# Shaping a Minibinder Against a LysR Substrate-Binding Domain

The binder covers a mostly helical surface of a LysR substrate-binding domain-containing protein. Glycines, methionines and aromatic residues make up much of this patch, with charged and polar side chains among them.

Target sequence: MRIPGQQRRLDPDEVGHRAGVFVEAIRDGDMDLAWSMLSKETRGMRMGVWATRNDIDMQHAYRAAYDSGHPMRDSMLSDFRTTVLRNWPLEDLSDLGVAPTNYVDDDHAFAFLPFGMTENATRTVHRRLMSGIILPMLWESGQWQVDLPSWRFMEVEPQG

Starting binder, 94 residues: GDEERIRAILAEAGEIVLALVPSVIEYLQAQGYGVTGKELFNVLFGIFMSLVKSGVDENAPDVSEERIQEFYEEARRNLRRHVKRVVAELNAAQ

The binder's helix 2 supplies most of the contacts, lying along target residues K40 to D55 and reaching M58, Y62 and Y66. Helix 1, the loop after it and helix 3 supply the others. All structures here are computer models, and each effect on binding is predicted from them rather than measured. Every variant is built from the best design so far and compared with it, and mutations always refer to the binder.

## Helix 1 and the flanking contacts

The first mutation, I6L, changes a helix 1 isoleucine that has no lasting contact with the target. The variant underperforms the starting design in silico by a wide margin. It cannot be placed reliably on the target, so contacts offer no explanation, though the binder's own fold may depend on the shape of isoleucine.

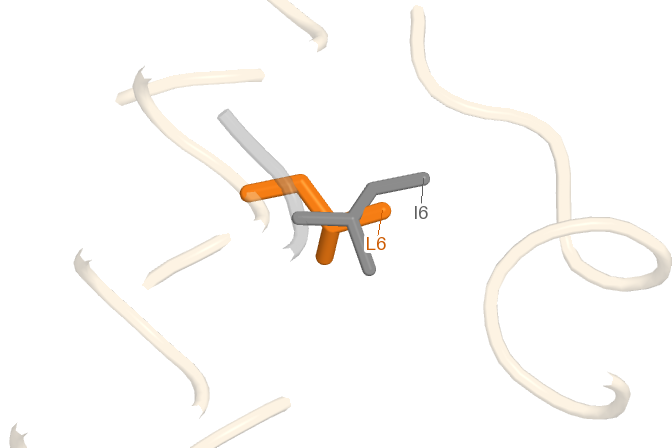
I6L is laid onto the earlier design's pose, with the old side chain gray and the new one orange; target residues, blue in close-ups, are too distant to appear. Only one of the repeated predictions is pictured each time, with dashes for its possible hydrogen bonds; a bond that most other predictions lack is treated as absent in the text.

L10F puts an aromatic ring in place of a leucine that also stays clear of the target. This variant is expected to be a much stronger binder and becomes the best design so far. F10 makes no steady target contact itself, but binder F45 now rests against target M58, while binder E58 loses its hydrogen bond to target S141. The ring may act indirectly, by adjusting how the binder's helices pack.

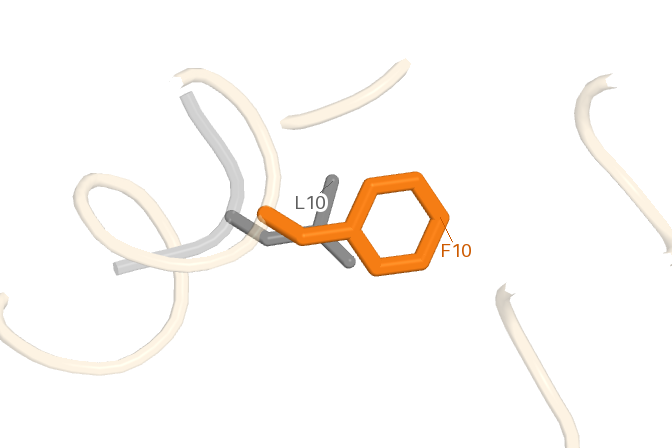
L10F is shown with no target residue near enough to draw.

Binder L20 lies against target E41 and W151, and L20F enlarges it. In silico, the variant falls far short of the best design so far. F20 keeps the contact with E41 but loses W151, which suggests that a rigid ring fits beside the tryptophan less well than leucine does.

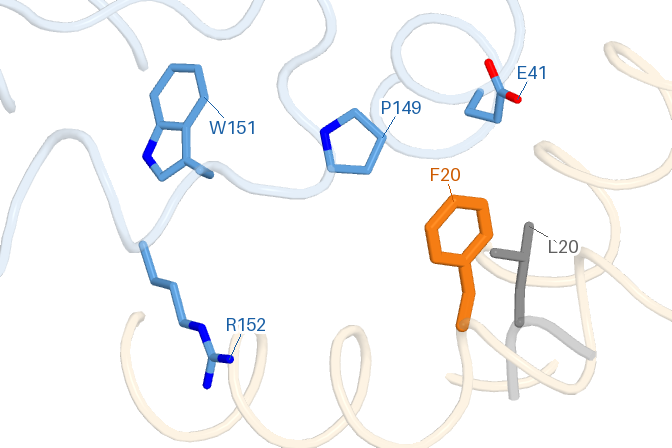
L20F appears with target E41, P149, W151 and R152.

One turn along, V24L lengthens a valine that also touches target W151. A weaker binder is expected. L24 still meets the tryptophan, so the contacts alone do not explain the decline.

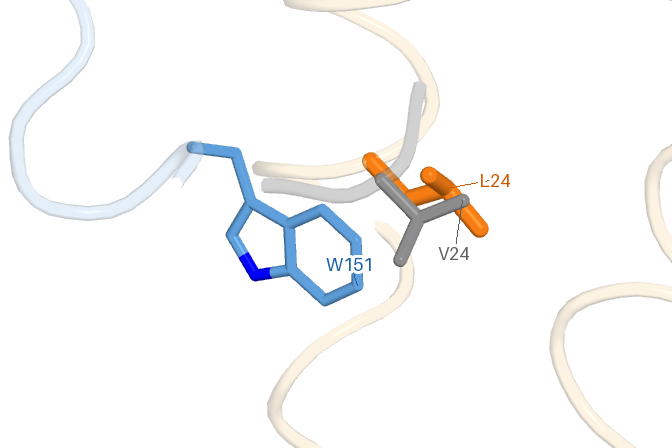
V24L is shown beside target W151.

On helix 3, E65I replaces a glutamate that only grazes target Y62. The variant performs about the same in silico and is not kept. I65 has no steady target contact, and the original light touch probably contributes little.

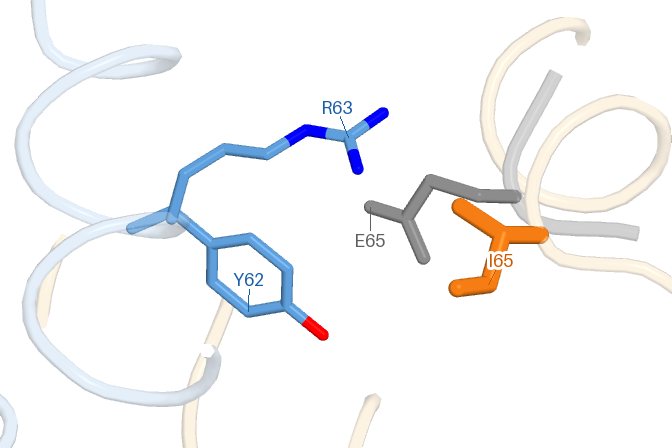
E65I is shown with target Y62 and R63.

## The middle of helix 2

G46M adds a long side chain where the binder's glycine lightly brushes target G44, M47 and M58. The variant is expected to be a far weaker binder. No dependable bound arrangement emerges. Glycine probably lets the helices approach closely, leaving no room for methionine.

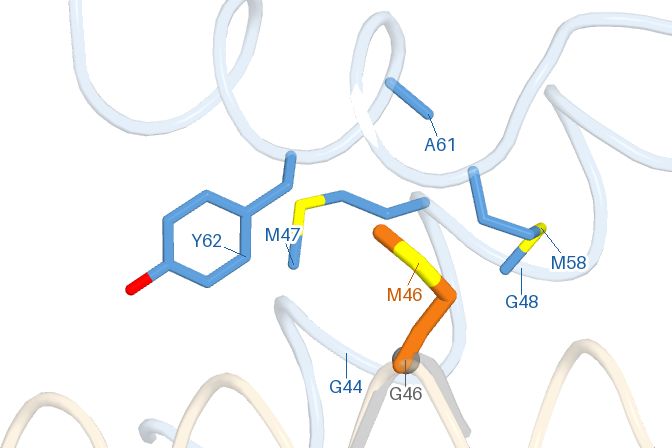
G46M appears among target G44, M47, G48, M58, A61 and Y62.

S50K and L51D come together. Binder S50 hydrogen-bonds to target Y66 and the backbone of target K40 and G44, and both S50 and L51 rest against K40. The pair underperforms severely in silico, and its placement on the target is uncertain. Lysine may be too long for the serine's site, and aspartate removes a nonpolar surface, but their effects cannot be separated.

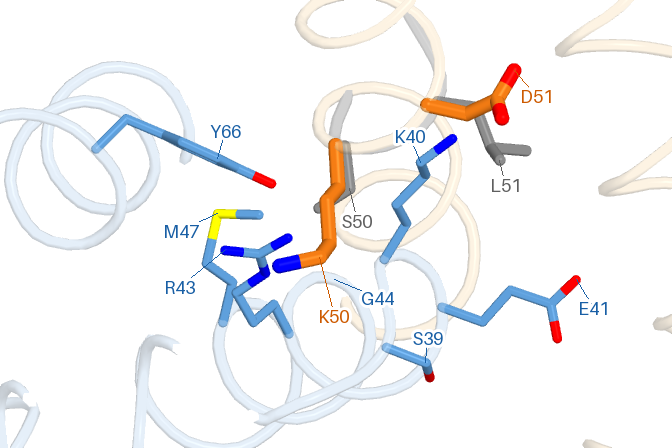
S50K and L51D are laid onto the earlier pose, with target S39, K40, E41, R43, G44, M47 and Y66.

## Positions beside the interface

G34R alters a glycine in the loop before helix 2, where it has no regular contact with the target. The variant outperforms the best design so far in silico, and R34 is carried forward with F10. The arginine finds no steady partner either. An effect on loop shape or overall charge is possible, but the contacts reveal no cause.

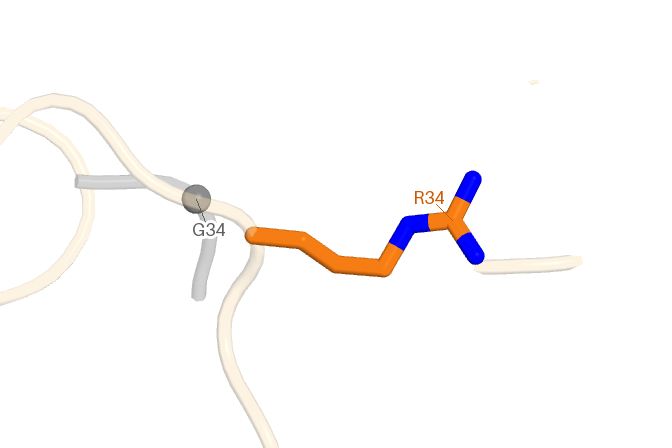
G34R is shown with no target residue within drawing distance.

A11D introduces a charge at a helix 1 alanine that does not engage the target. Predicted binding is essentially unchanged, and alanine stays. D11 also remains off the target. The hydrogen bond from binder Q69 to target Q59 disappears, apparently at little cost.

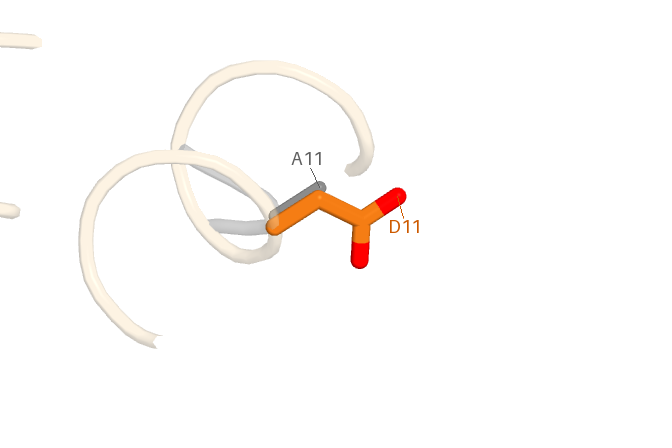
A11D is shown without target residues, as none lies close enough.

## Along the contact face of helix 2

Binder I47 sits against target E41, G44 and M45, and I47L changes only its branching. The result is expected to be a much weaker binder. L47 retains just E41, the binder shifts, and binder Y27 loses contact with target W151. This site seems to select for shape, since leucine is similarly hydrophobic.

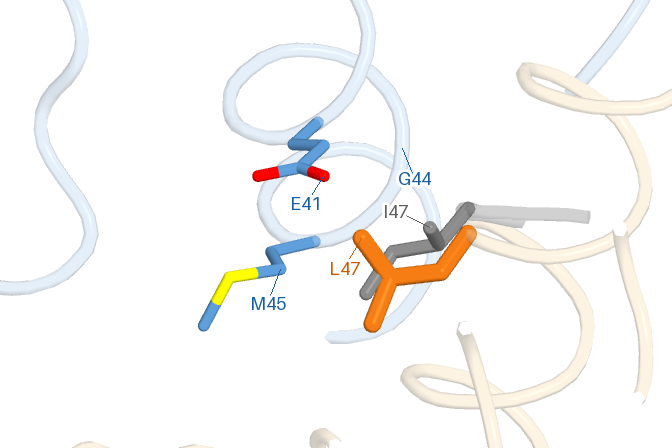
I47L is shown with target E41, G44 and M45.

E39S shortens a glutamate that leans on target T52. The variant underperforms in silico. Serine scarcely reaches T52, and binder Y27 again parts from target W151. The glutamate's carbon chain probably provides useful packing that serine cannot.

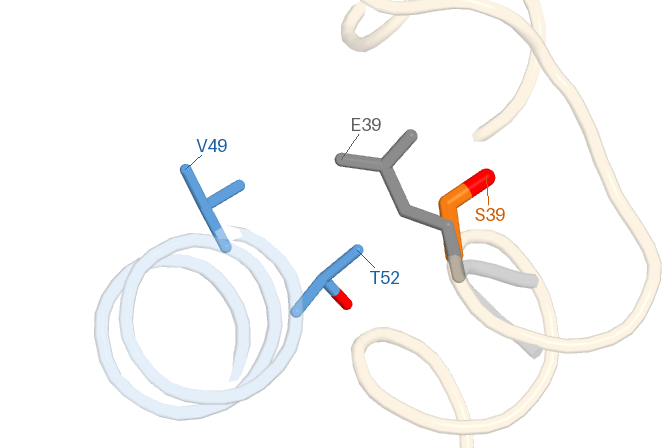
E39S appears beside target V49 and T52.

The next variant combines N42V and K53R. Binder N42 fits against target G48 and M58 and hydrogen-bonds to T52, while binder K53 lies on target Y62 and Y66. Far weaker binding is expected. The model gives no trustworthy complex. Valine's side chain cannot make the asparagine's hydrogen bond, but either mutation could be responsible.

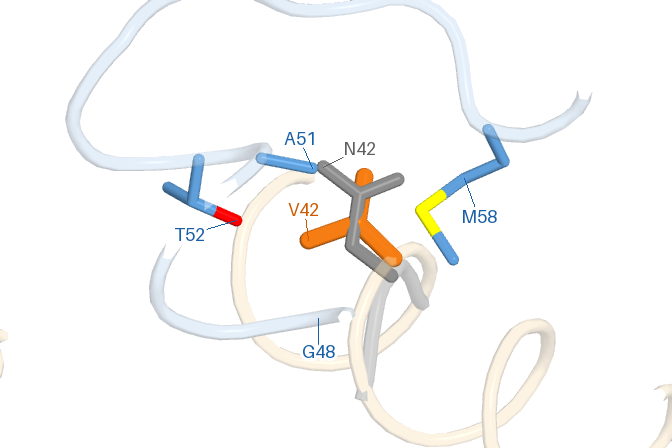
N42V is laid onto the earlier pose, with target G48, A51, T52 and M58.

S54N enlarges a serine that both touches and hydrogen-bonds to target K40. This variant underperforms heavily in silico. N54 still touches K40 but bonds to target S141 instead, and the binder moves. Binder Y27, K53 and Q69 lose their contacts with target P149, Y62 and Q59, respectively. The small serine likely helps to seat the whole helix.

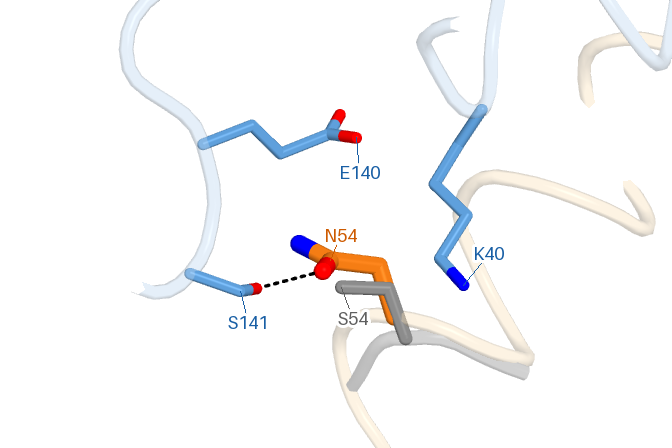
S54N is shown with target K40, E140 and S141.

N42E changes, on its own, the asparagine that meets target G48, T52 and M58. Here too, a much weaker binder is expected. The variant has no well-defined position on the target. A longer, charged side chain plausibly fits poorly so close to the target's helix, and a need for compact, neutral hydrogen bonding would also agree with the N42V variant.

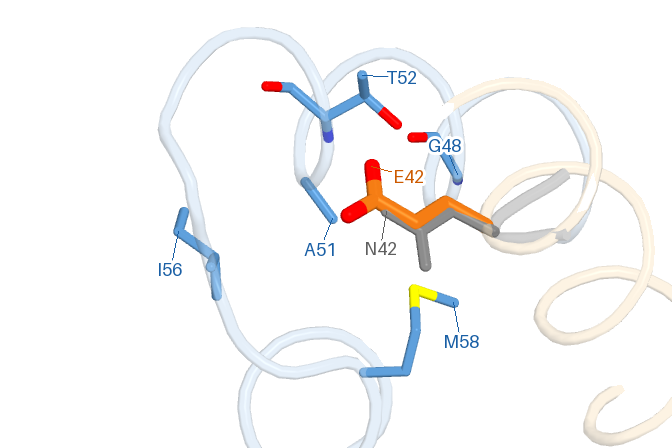
N42E is laid onto the earlier pose, with target G48, A51, T52, I56 and M58.

E39L replaces the glutamate resting on target T52, and the accompanying A93E changes a helix 3 alanine with no steady target contact. Together they outperform the best design so far in silico, and both are kept. L39 touches target V49 as well as T52, while E93 stays off the target. Added nonpolar packing would fit the opposite result with E39S, although a contribution from A93E cannot be excluded.

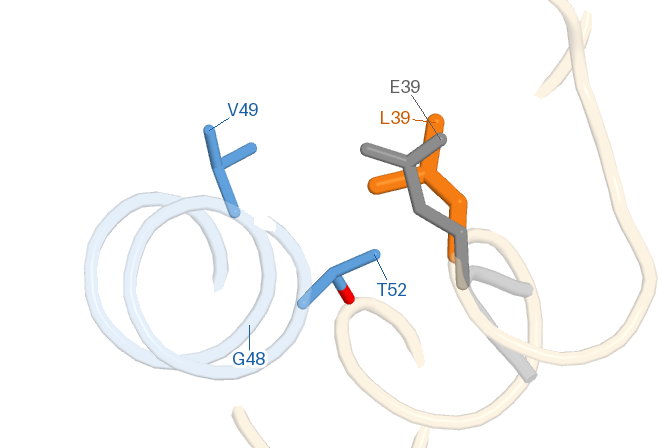
E39L appears with target G48, V49 and T52.

V24I and S54L alter the valine beside target W151 and the serine bonded to target K40. This combination is expected to be a weaker binder. I24 loses W151, and L54 touches target K40 and E140 without the hydrogen bond. The binder shifts, bringing its F10 onto target Q59 and Y62 and its K53 onto target K40. Meanwhile, binder Y27 leaves target M45 and W151, and binder Y33 leaves target V49. As with S54N, bulk at position 54 may displace the helix, though V24I could share the blame.

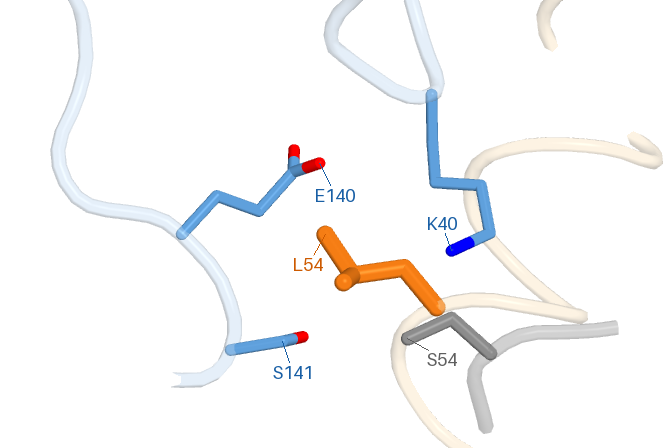
S54L is shown with target K40, E140 and S141.

## The rim formed by helices 1 and 3

Binder S23 makes only glancing contact with target W151, M154 and E155, and S23L gives it a larger, nonpolar side chain. The variant is level with the best design so far in silico and is not retained. L23 does settle against W151, so an added contact need not improve predicted binding.

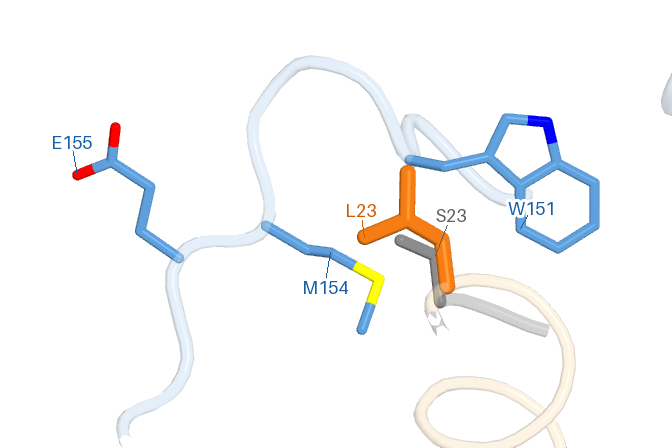
S23L appears with target W151, M154 and E155.

A19L changes an alanine with no steady target contact, and E65R reverses the charge of a glutamate that, in the best design so far, forms a salt bridge with target R63. The pair underperforms greatly in silico. Neither new residue holds a target contact, and hydrogen bonds are lost from binder S50 to the target K40 backbone and from binder Q69 to target Q59. Since E65I is tolerated in an earlier design, repulsion between arginines may matter more than losing the glutamate, but A19L is never tested alone.

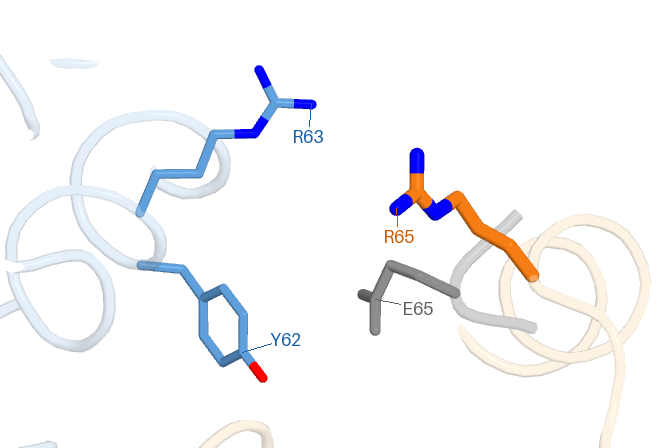
E65R is shown with target Y62 and R63.

## The interface as a whole

The best design overall carries L10F, G34R, E39L and A93E. It is expected to be a much stronger binder than the start, and its interface is modelled with confidence.

Final sequence: GDEERIRAIFAEAGEIVLALVPSVIEYLQAQGYRVTGKLLFNVLFGIFMSLVKSGVDENAPDVSEERIQEFYEEARRNLRRHVKRVVAELNAEQ

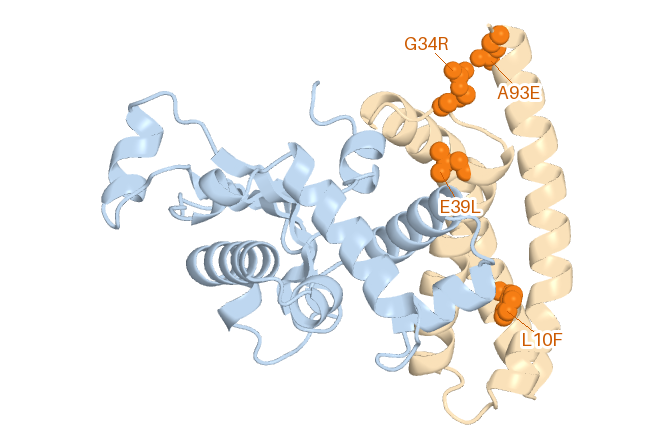
The final complex has the target in pale blue and the binder in pale orange, with side chains that differ from the start as orange spheres.

The predictions favor a closely fitted helix 2. On the binder, that means glycine at 46, isoleucine at 47 against target G44, and compact hydrogen-bonding residues: N42 for target T52, S50 for target K40 and Y66, and S54 for target K40. Position 39 appears to suit a nonpolar side chain long enough to reach target V49 and T52. On helix 1, L20 and V24 are the preferred partners for target W151, alongside Y27, which is never varied. Away from the contact surface, the predictions also favor binder I6, F10 and R34.

They argue against added bulk at binder positions 20, 24, 46 and 54, altered branching at 6 and 47, serine at 39 and glutamate at 42. On the less certain evidence of paired mutations, they also disfavor new charges at binder positions 50 and 51 and a positive charge facing target R63.